Target, thymocyte nuclear protein 1 (possibly a single domain of it): MNRKRPRSPAGVQYWLMKSEPNKFSIDDLKKCTRSPWDGVRNYAARNNMKLMKVGDCVLFYHSNAKPSGVVGLASVVKTAYPDHTALDPKSEYYDARASKKNPWEMVDVQFEEKFASIVSLEELKKEKKLQAMQLFSQSRLSVQPVEKSEYDHVVSLGRKK

Starting design, a 63-residue minibinder: PPDGSDNPDPDEREVIRVLSRLVDAGATAAEIRRAYRRLRRRFAGNKQPENLLGHLEYYLDLL

Backbone model:
């Protein structure tokens, strides 16, 4: 049984989203302000994106980096819609299986804040308040729900940088 | 844009392989679901069963 999907309360939801900085970094998002979050090809991650609402808060996580960790904050500004990169043979995210019916979706995110320095994965591992995060139990999940208390704690760590 | 961890894991790749061949061979929905149930038992330890199910739903939709 995976960690429960976020409830759809009247309030804001919280997410962690992974991106390799050599493909799309927090600085790239800051430069363009708003960007589609394309290229998600995991059904569990896609299902998480389908739950997002405009105004949801995002921990921007740099993955496969030295170090990996949370580098800043973004917000959801457009809810899930078809990810056209799945249909483009020139895209690194092309999926030949999507030609008949494209199952892949994307959201748009907006830059909110870049921390002065990364809250590294090693720093996050030391925090008792964060030990239930799917970041630690689900290595193959690029889009995952985060509890409000976990989000707030990571933000506090980032702002102390 | 996520990292490569979203790529199909070995269990997902086997589900894709088996079900795609069944679709190509003209298998019925019942035959595809039966093959999936066998794979699902084989892969009961998979931490993201939603991914295995997503592949089933994709191949059923092709029918």
């Amino acid at each position: 049984m995976n960690r429960k999907r976020p409830r759809s309360p009247a309030g804001v939801q919280y997410w962690l989203m992974k991106s390799e900085p050599n493909k799309f970094s927090i600085d790239d998002l800051k430069k363009c302000t708003r960007s589609p979050w394309d290229g998600v090809r995991n059904y569990a991650a896609r299902n998480n994106m389908k739950l997002m609402k405009v105004g949801d808060c995002v921990l921007f996580y740099h993955s496969n980096a030295k170090p990996s960790g949370v580098v800043g904050l973004a917000s959801v500004v457009k809810t899930a819609y078809p990810d056209h990169t799945a249909l483009d043979p020139k895209s690194e995210y092309y999926d030949a299986r999507a030609s008949k019916k494209n199952p892949w979706e994307m959201v748009d995110v907006q830059f909110e804040e870049k921390f002065a320095s990364i809250v590294s994965l090693e720093e996050l591992k030391k925090e008792k308040k964060l030990q239930a995060m799917q970041l630690f139990s689900q290595s193959r999940l690029s889009v995952q729900p985060v509890e409000k208390s976990e989000y707030d704690h990571v933000v506090s760590l980032g702002r102390k940088k | 844009p996520p990292d490569g961890s979203d790529n199909p894991d070995p269990d997902e790749r086997e589900v894709i392989r088996v079900l795609s061949r069944l679709v190509d061979a003209g298998a019925t929905a019942a035959e595809i679901r039966r093959a999936y149930r066998r794979l699902r038992r084989r892969f009961a330890g998979n931490k993201q069963p939603e991914n295995l199910l997503g592949h089933l739903e994709y191949y059923l939709d092709l029918l």

The site is made largely of loops and is rich in basic side chains. The binder's N-terminal loop runs past target E20, F24, W37, R41 and R140, while its third helix lies along target Y43, A44, R97, K100 and K101. All structures, and all verdicts on binding, are computed rather than measured. Each trial changes the binder and is compared with the reference, the best design up to that point.

## Trial 1: Q48→N and P49→A

Binder Q48, just before helix 3, hydrogen-bonds to target N42, Q138 and the R140 backbone. P49 makes no lasting contact. Binding-wise, the variant is predicted to be severely impaired. It has no reliable docked position. A shorter amide may miss its partners, or the helix may need its opening proline.

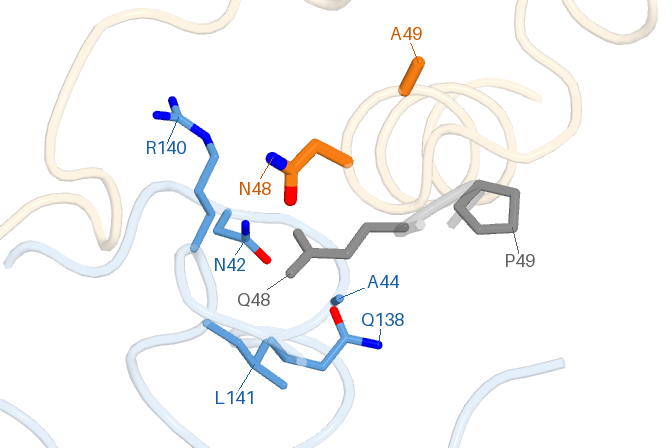
Q48→N and P49→A overlaid on the reference pose near target N42, Q138 and R140, with old side chains gray, new ones orange and target residues blue. Only one of the repeated predictions is pictured each time, with dashes for its possible hydrogen bonds; a bond that most other predictions lack is treated as absent in the text.

## Trial 2: D3→L and E50→Q

Binder D3 rests against target E20 and hydrogen-bonds to S63, while E50, in helix 3, lies against target A44. Basically, the pair pushes predicted binding far downward. No convincing complex forms. Removing acids may weaken attraction to this basic site, though neither change is tested alone.

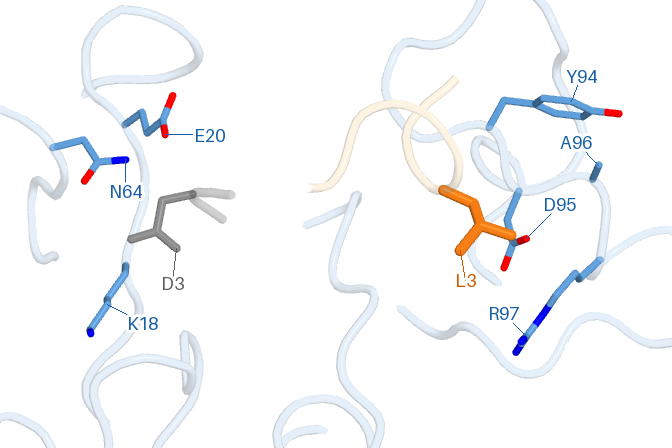
D3→L overlaid on the reference pose near target K18, E20 and N64.

## Trial 3: E50→Y and Y59→R

Both positions are in helix 3, where E50 meets target A44 and Y59 grazes target R97. The model suggests that these changes leave affinity much lower than before. The binder's placement becomes uncertain. Tyrosine could crowd A44, and arginine could repel R97.

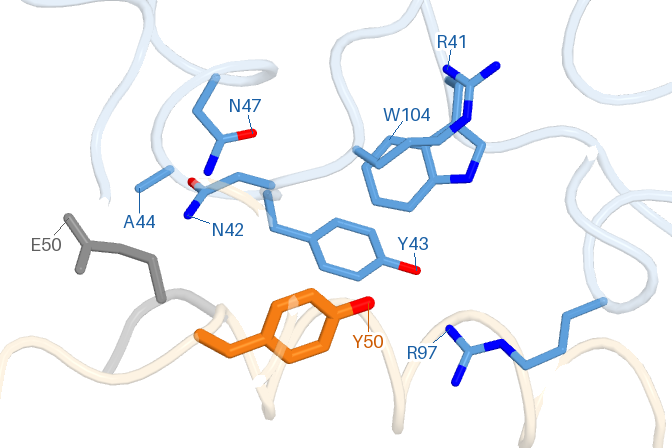
E50→Y overlaid on the reference pose near target Y43, A44 and N47.

## Trial 4: Q48→E and L53→E

Binder Q48 bonds to target N42, Q138 and R140, whereas L53, in helix 3, has no stable partner. Binding-wise, this variant is predicted to be improved, and it becomes the reference. E48 only brushes target Q138, and E53 stays out of contact. However, binder D9 and E12 gain salt bridges to target R140, and the S5 backbone hydrogen-bonds to it. Added negative charge plausibly helps, but the credit cannot be divided.

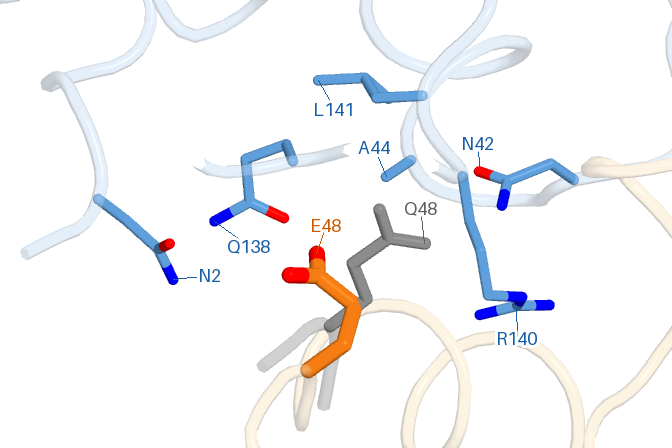
Q48→E beside target N42, Q138 and R140.

## Trial 5: H55→Q

In helix 3, binder H55 leans on target Y43. Basically, glutamine pushes computed binding downward. Q55 still touches Y43 and adds a hydrogen bond to target R97, but binder D9 and E12 lose their bridges to R140, and I16 leaves R97. A flat ring may seat the helix against tyrosine better than a flexible amide does.

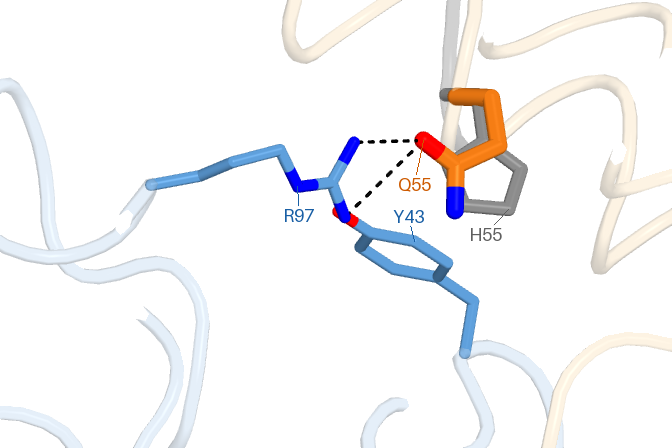
H55→Q with target Y43 and R97.

## Trial 6: K47→L and N51→S

Binder K47, in a loop, skims target N2. N51, in helix 3, hydrogen-bonds to the backbone of target Y43 and A44. The model suggests that the pair leaves affinity lower than before. L47 finds no partner and S51 makes only glancing contact. Serine is probably too short for those backbone bonds, although L47 may share the blame.

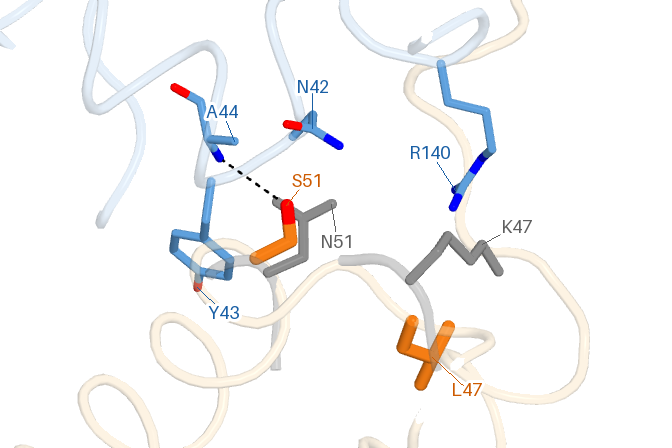
N51→S and K47→L, shown with target N42, Y43 and A44.

## Trial 7: Y59→L

Binder Y59 sits at the edge of the interface, just reaching target R97. Binding-wise, the leucine variant is predicted to be essentially unchanged, so the reference stays. L59 touches R97 just as lightly, while contacts elsewhere are both gained and lost. The aromatic ring appears dispensable here.

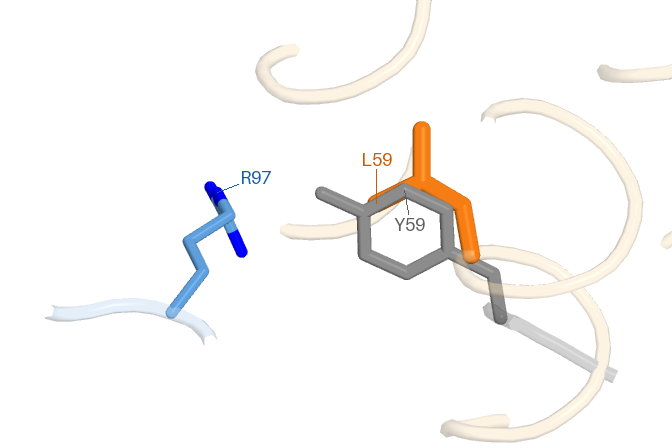
Y59→L beside target R97.

## Trial 8: E12→R and L62→E

Binder E12, in helix 1, forms a salt bridge with target R140, and L62, ending helix 3, rests on target K100. Basically, these changes push expected binding steeply downward. The binder has no dependable pose. R12 would turn attraction to R140 into repulsion, and losing the leucine's packing may also matter.

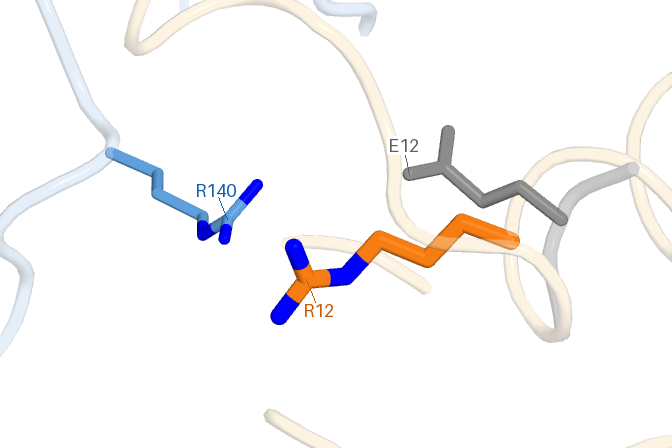
E12→R beside target R140.

## Trial 9: I16→K and E50→H

Binder I16, in helix 1, packs against target R97. E50 touches target A44, hydrogen-bonds to N47 and pairs with R5. The model suggests that the changes leave affinity far lower. No clear docking arrangement emerges. Lysine beside R97 and loss of the acid beside R5 are both likely electrostatic penalties.

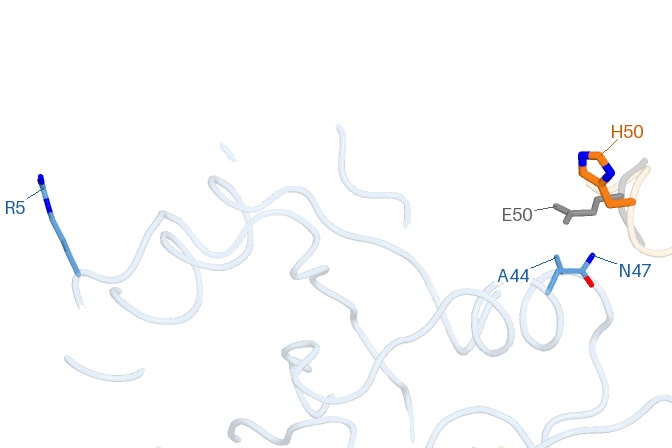
E50→H with target R5, A44 and N47.

## Trial 10: N51→Y

The amide of binder N51 bonds to the target backbone at Y43 and A44. Binding-wise, the tyrosine variant is predicted to be badly impaired. Y51 lies against A44 without those bonds, and binder D24 loses a salt bridge to target K100. As a lone change, this suggests that bulk cannot replace a well-placed amide.

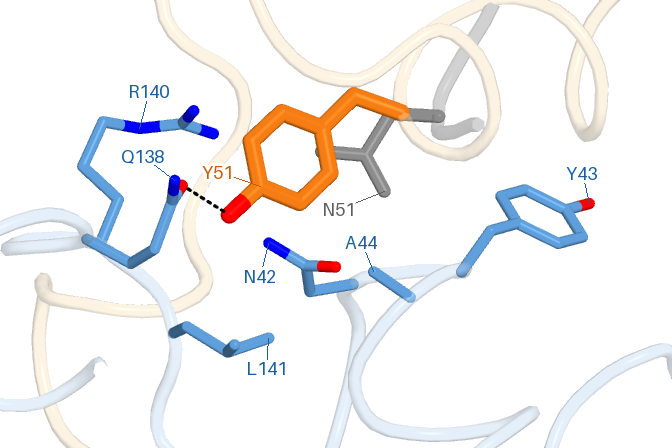
N51→Y with target N42, Y43 and A44.

## Trial 11: S5→Y and Y58→W

Binder S5, in the N-terminal loop, nestles against target R140 and bonds to it through its backbone. Y58, in helix 3, contacts target K101 and P103 and hydrogen-bonds to the R97 and K101 backbone. Basically, the pair drives predicted binding sharply downward. Y5 keeps the backbone bond but packs against target S63 instead. W58 loses the bond to R97, and the binder's E12 and D24 salt bridges disappear. The larger side chains may shift the binder's seating.

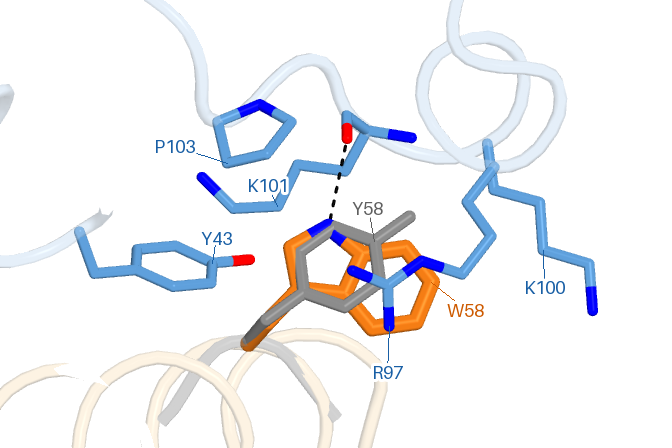
Y58→W with target R97, K100, K101 and P103.

## Trial 12: R42→E

Binder R42, in helix 2, has no persistent contact with the target. The model suggests that glutamate leaves affinity higher than before, and this variant becomes the reference. E42 makes no contact either, although binder D6 and N51 gain contacts with target N42. Direct contacts do not explain the gain, but a more negative binder plausibly suits this positive surface.

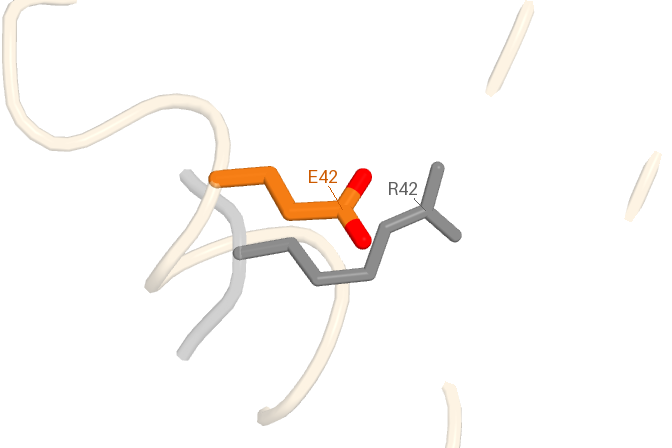
R42→E, with no target residue near enough to draw.

## Trial 13: S5→T and E12→G

Binder S5 and E12 both engage target R140, through a backbone hydrogen bond and a salt bridge respectively. Binding-wise, the variant is predicted to be greatly impaired. Its position on the target is unresolved. Glycine removes the charge and may loosen helix 1, while branched threonine could distort the loop.

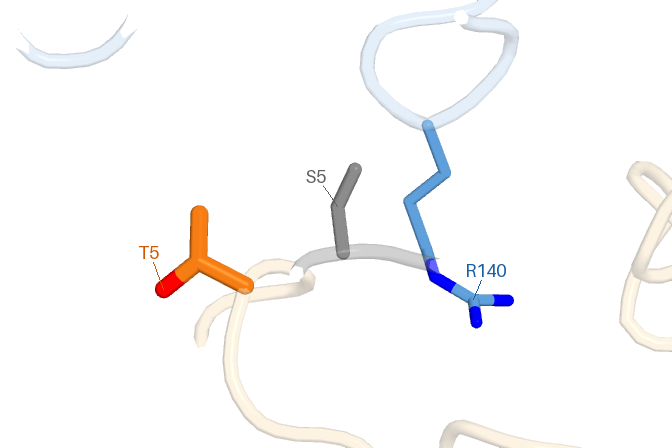
S5→T overlaid on the reference pose beside target R140.

## Trial 14: D3→T and Y59→T

Binder D3 hydrogen-bonds to target S63 but sits close to the like charge of target E20. Y59 only grazes target R97. Basically, the pair pushes predicted binding upward, and both changes enter the reference. T3 hydrogen-bonds to target E20 and touches Y93, while T59 is out of contact. Binder D6 and D9 give up some contacts. Trading repulsion for a hydrogen bond is the likeliest benefit, though T3 is not tested alone.

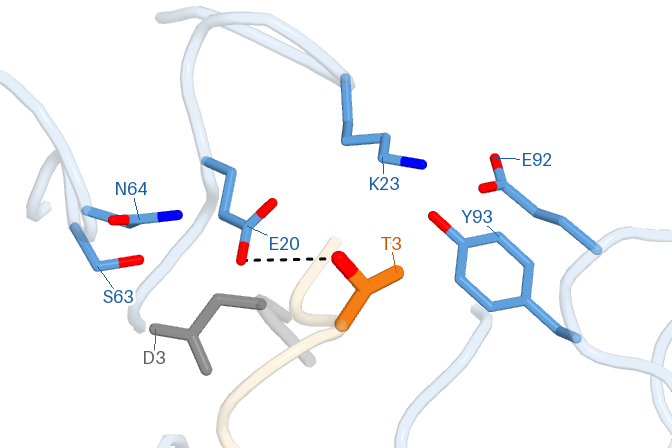
D3→T with target E20, S63 and Y93.

## Trial 15: Y58→F and D61→G

Binder Y58 bonds to the backbone of target R97 and K101, and D61, further along helix 3, forms a salt bridge with K101. The model suggests that the changes leave affinity much lower. F58 packs against R97 and P103 but has no hydroxyl for bonding, and G61 hardly reaches K101. These polar losses probably outweigh a regained bridge from binder E12 to target R140.

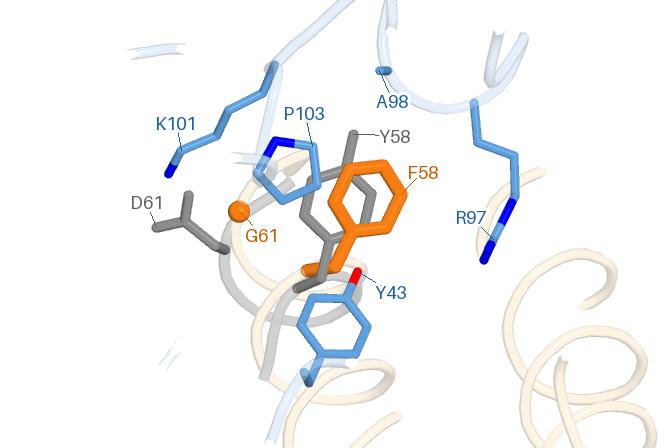
Y58→F and D61→G with target R97, K101 and P103.

## Trial 16: N51→R

Binder N51 now rests on target N42 and bonds to the Y43 backbone. Binding-wise, the arginine variant is predicted to be heavily impaired. It yields no trustworthy pose. Together with the serine and tyrosine results, this points to a position that needs asparagine's particular reach and bonding geometry.

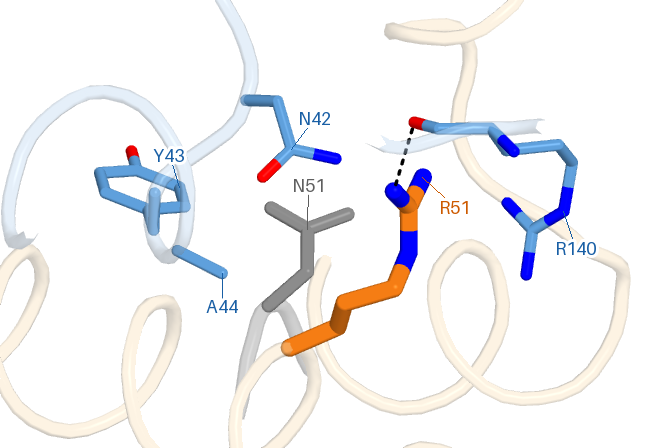
N51→R with target N42, Y43 and R140.

## Trial 17: T3→Y and G4→H

Binder T3 and the backbone of G4 both hydrogen-bond to target E20, and T3 also touches target Y93. Basically, the pair pushes computed binding a long way downward. Y3 scarcely meets E20 and H4 lies against Y93. Binder S5 loses its backbone bond to target R140, and E48 loses a salt bridge it had formed there. The rings probably displace a loop that needs to lie close.

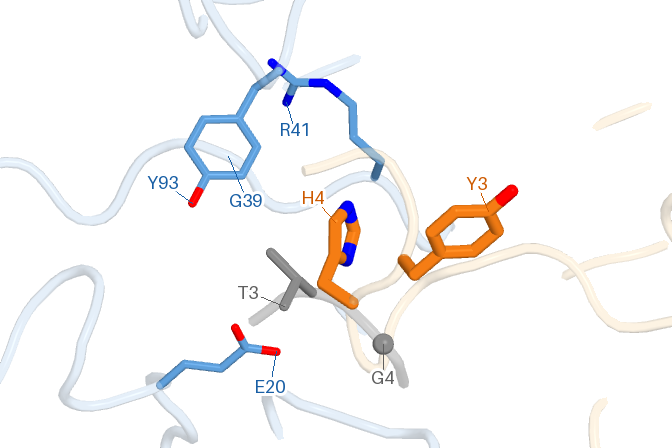
T3→Y and G4→H near target E20 and Y93, with the old binder overlaid on the new pose.

## The resulting design

The best design comes from trial 14 and carries D3→T, R42→E, Q48→E, L53→E and Y59→T. It is predicted to bind far better than the start, with a confidently modelled interface.

Final sequence: PPTGSDNPDPDEREVIRVLSRLVDAGATAAEIRRAYRRLRREFAGNKEPENLEGHLEYTLDLL

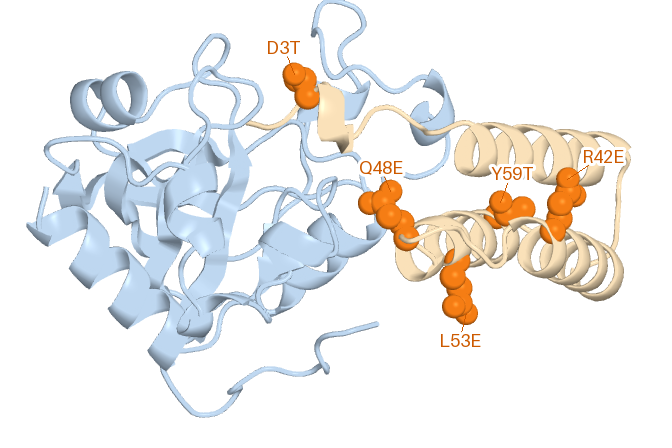
The final complex, with the target pale blue, the binder pale orange and side chains that differ from the start as orange spheres.

## What this target wants

The predictions favor an acidic binder, even at positions away from the interface, such as 42. Acids fit at binder 48, by target R140, and at 61, by target K101. Those at 12 and 50 seem worth keeping, although they were only changed in pairs. The exception is position 3, where a small, neutral hydrogen-bond donor appears to suit target E20.

In the N-terminal loop, the modelled interface uses P1 and P2 against target F24 and W37, and small residues at 3 to 5 whose polar groups reach target E20 and R140. Along helix 3, the predictions favor asparagine at 51 for the target Y43 backbone, histidine at 55 against that tyrosine, and tyrosine at 58 for the backbone of target R97 and K101. Position 59 is more forgiving.

They disfavor bulky residues at 3 to 5 and at 51, loss of the polar groups at 58 and 61, and new positive charge facing target R97 or R140.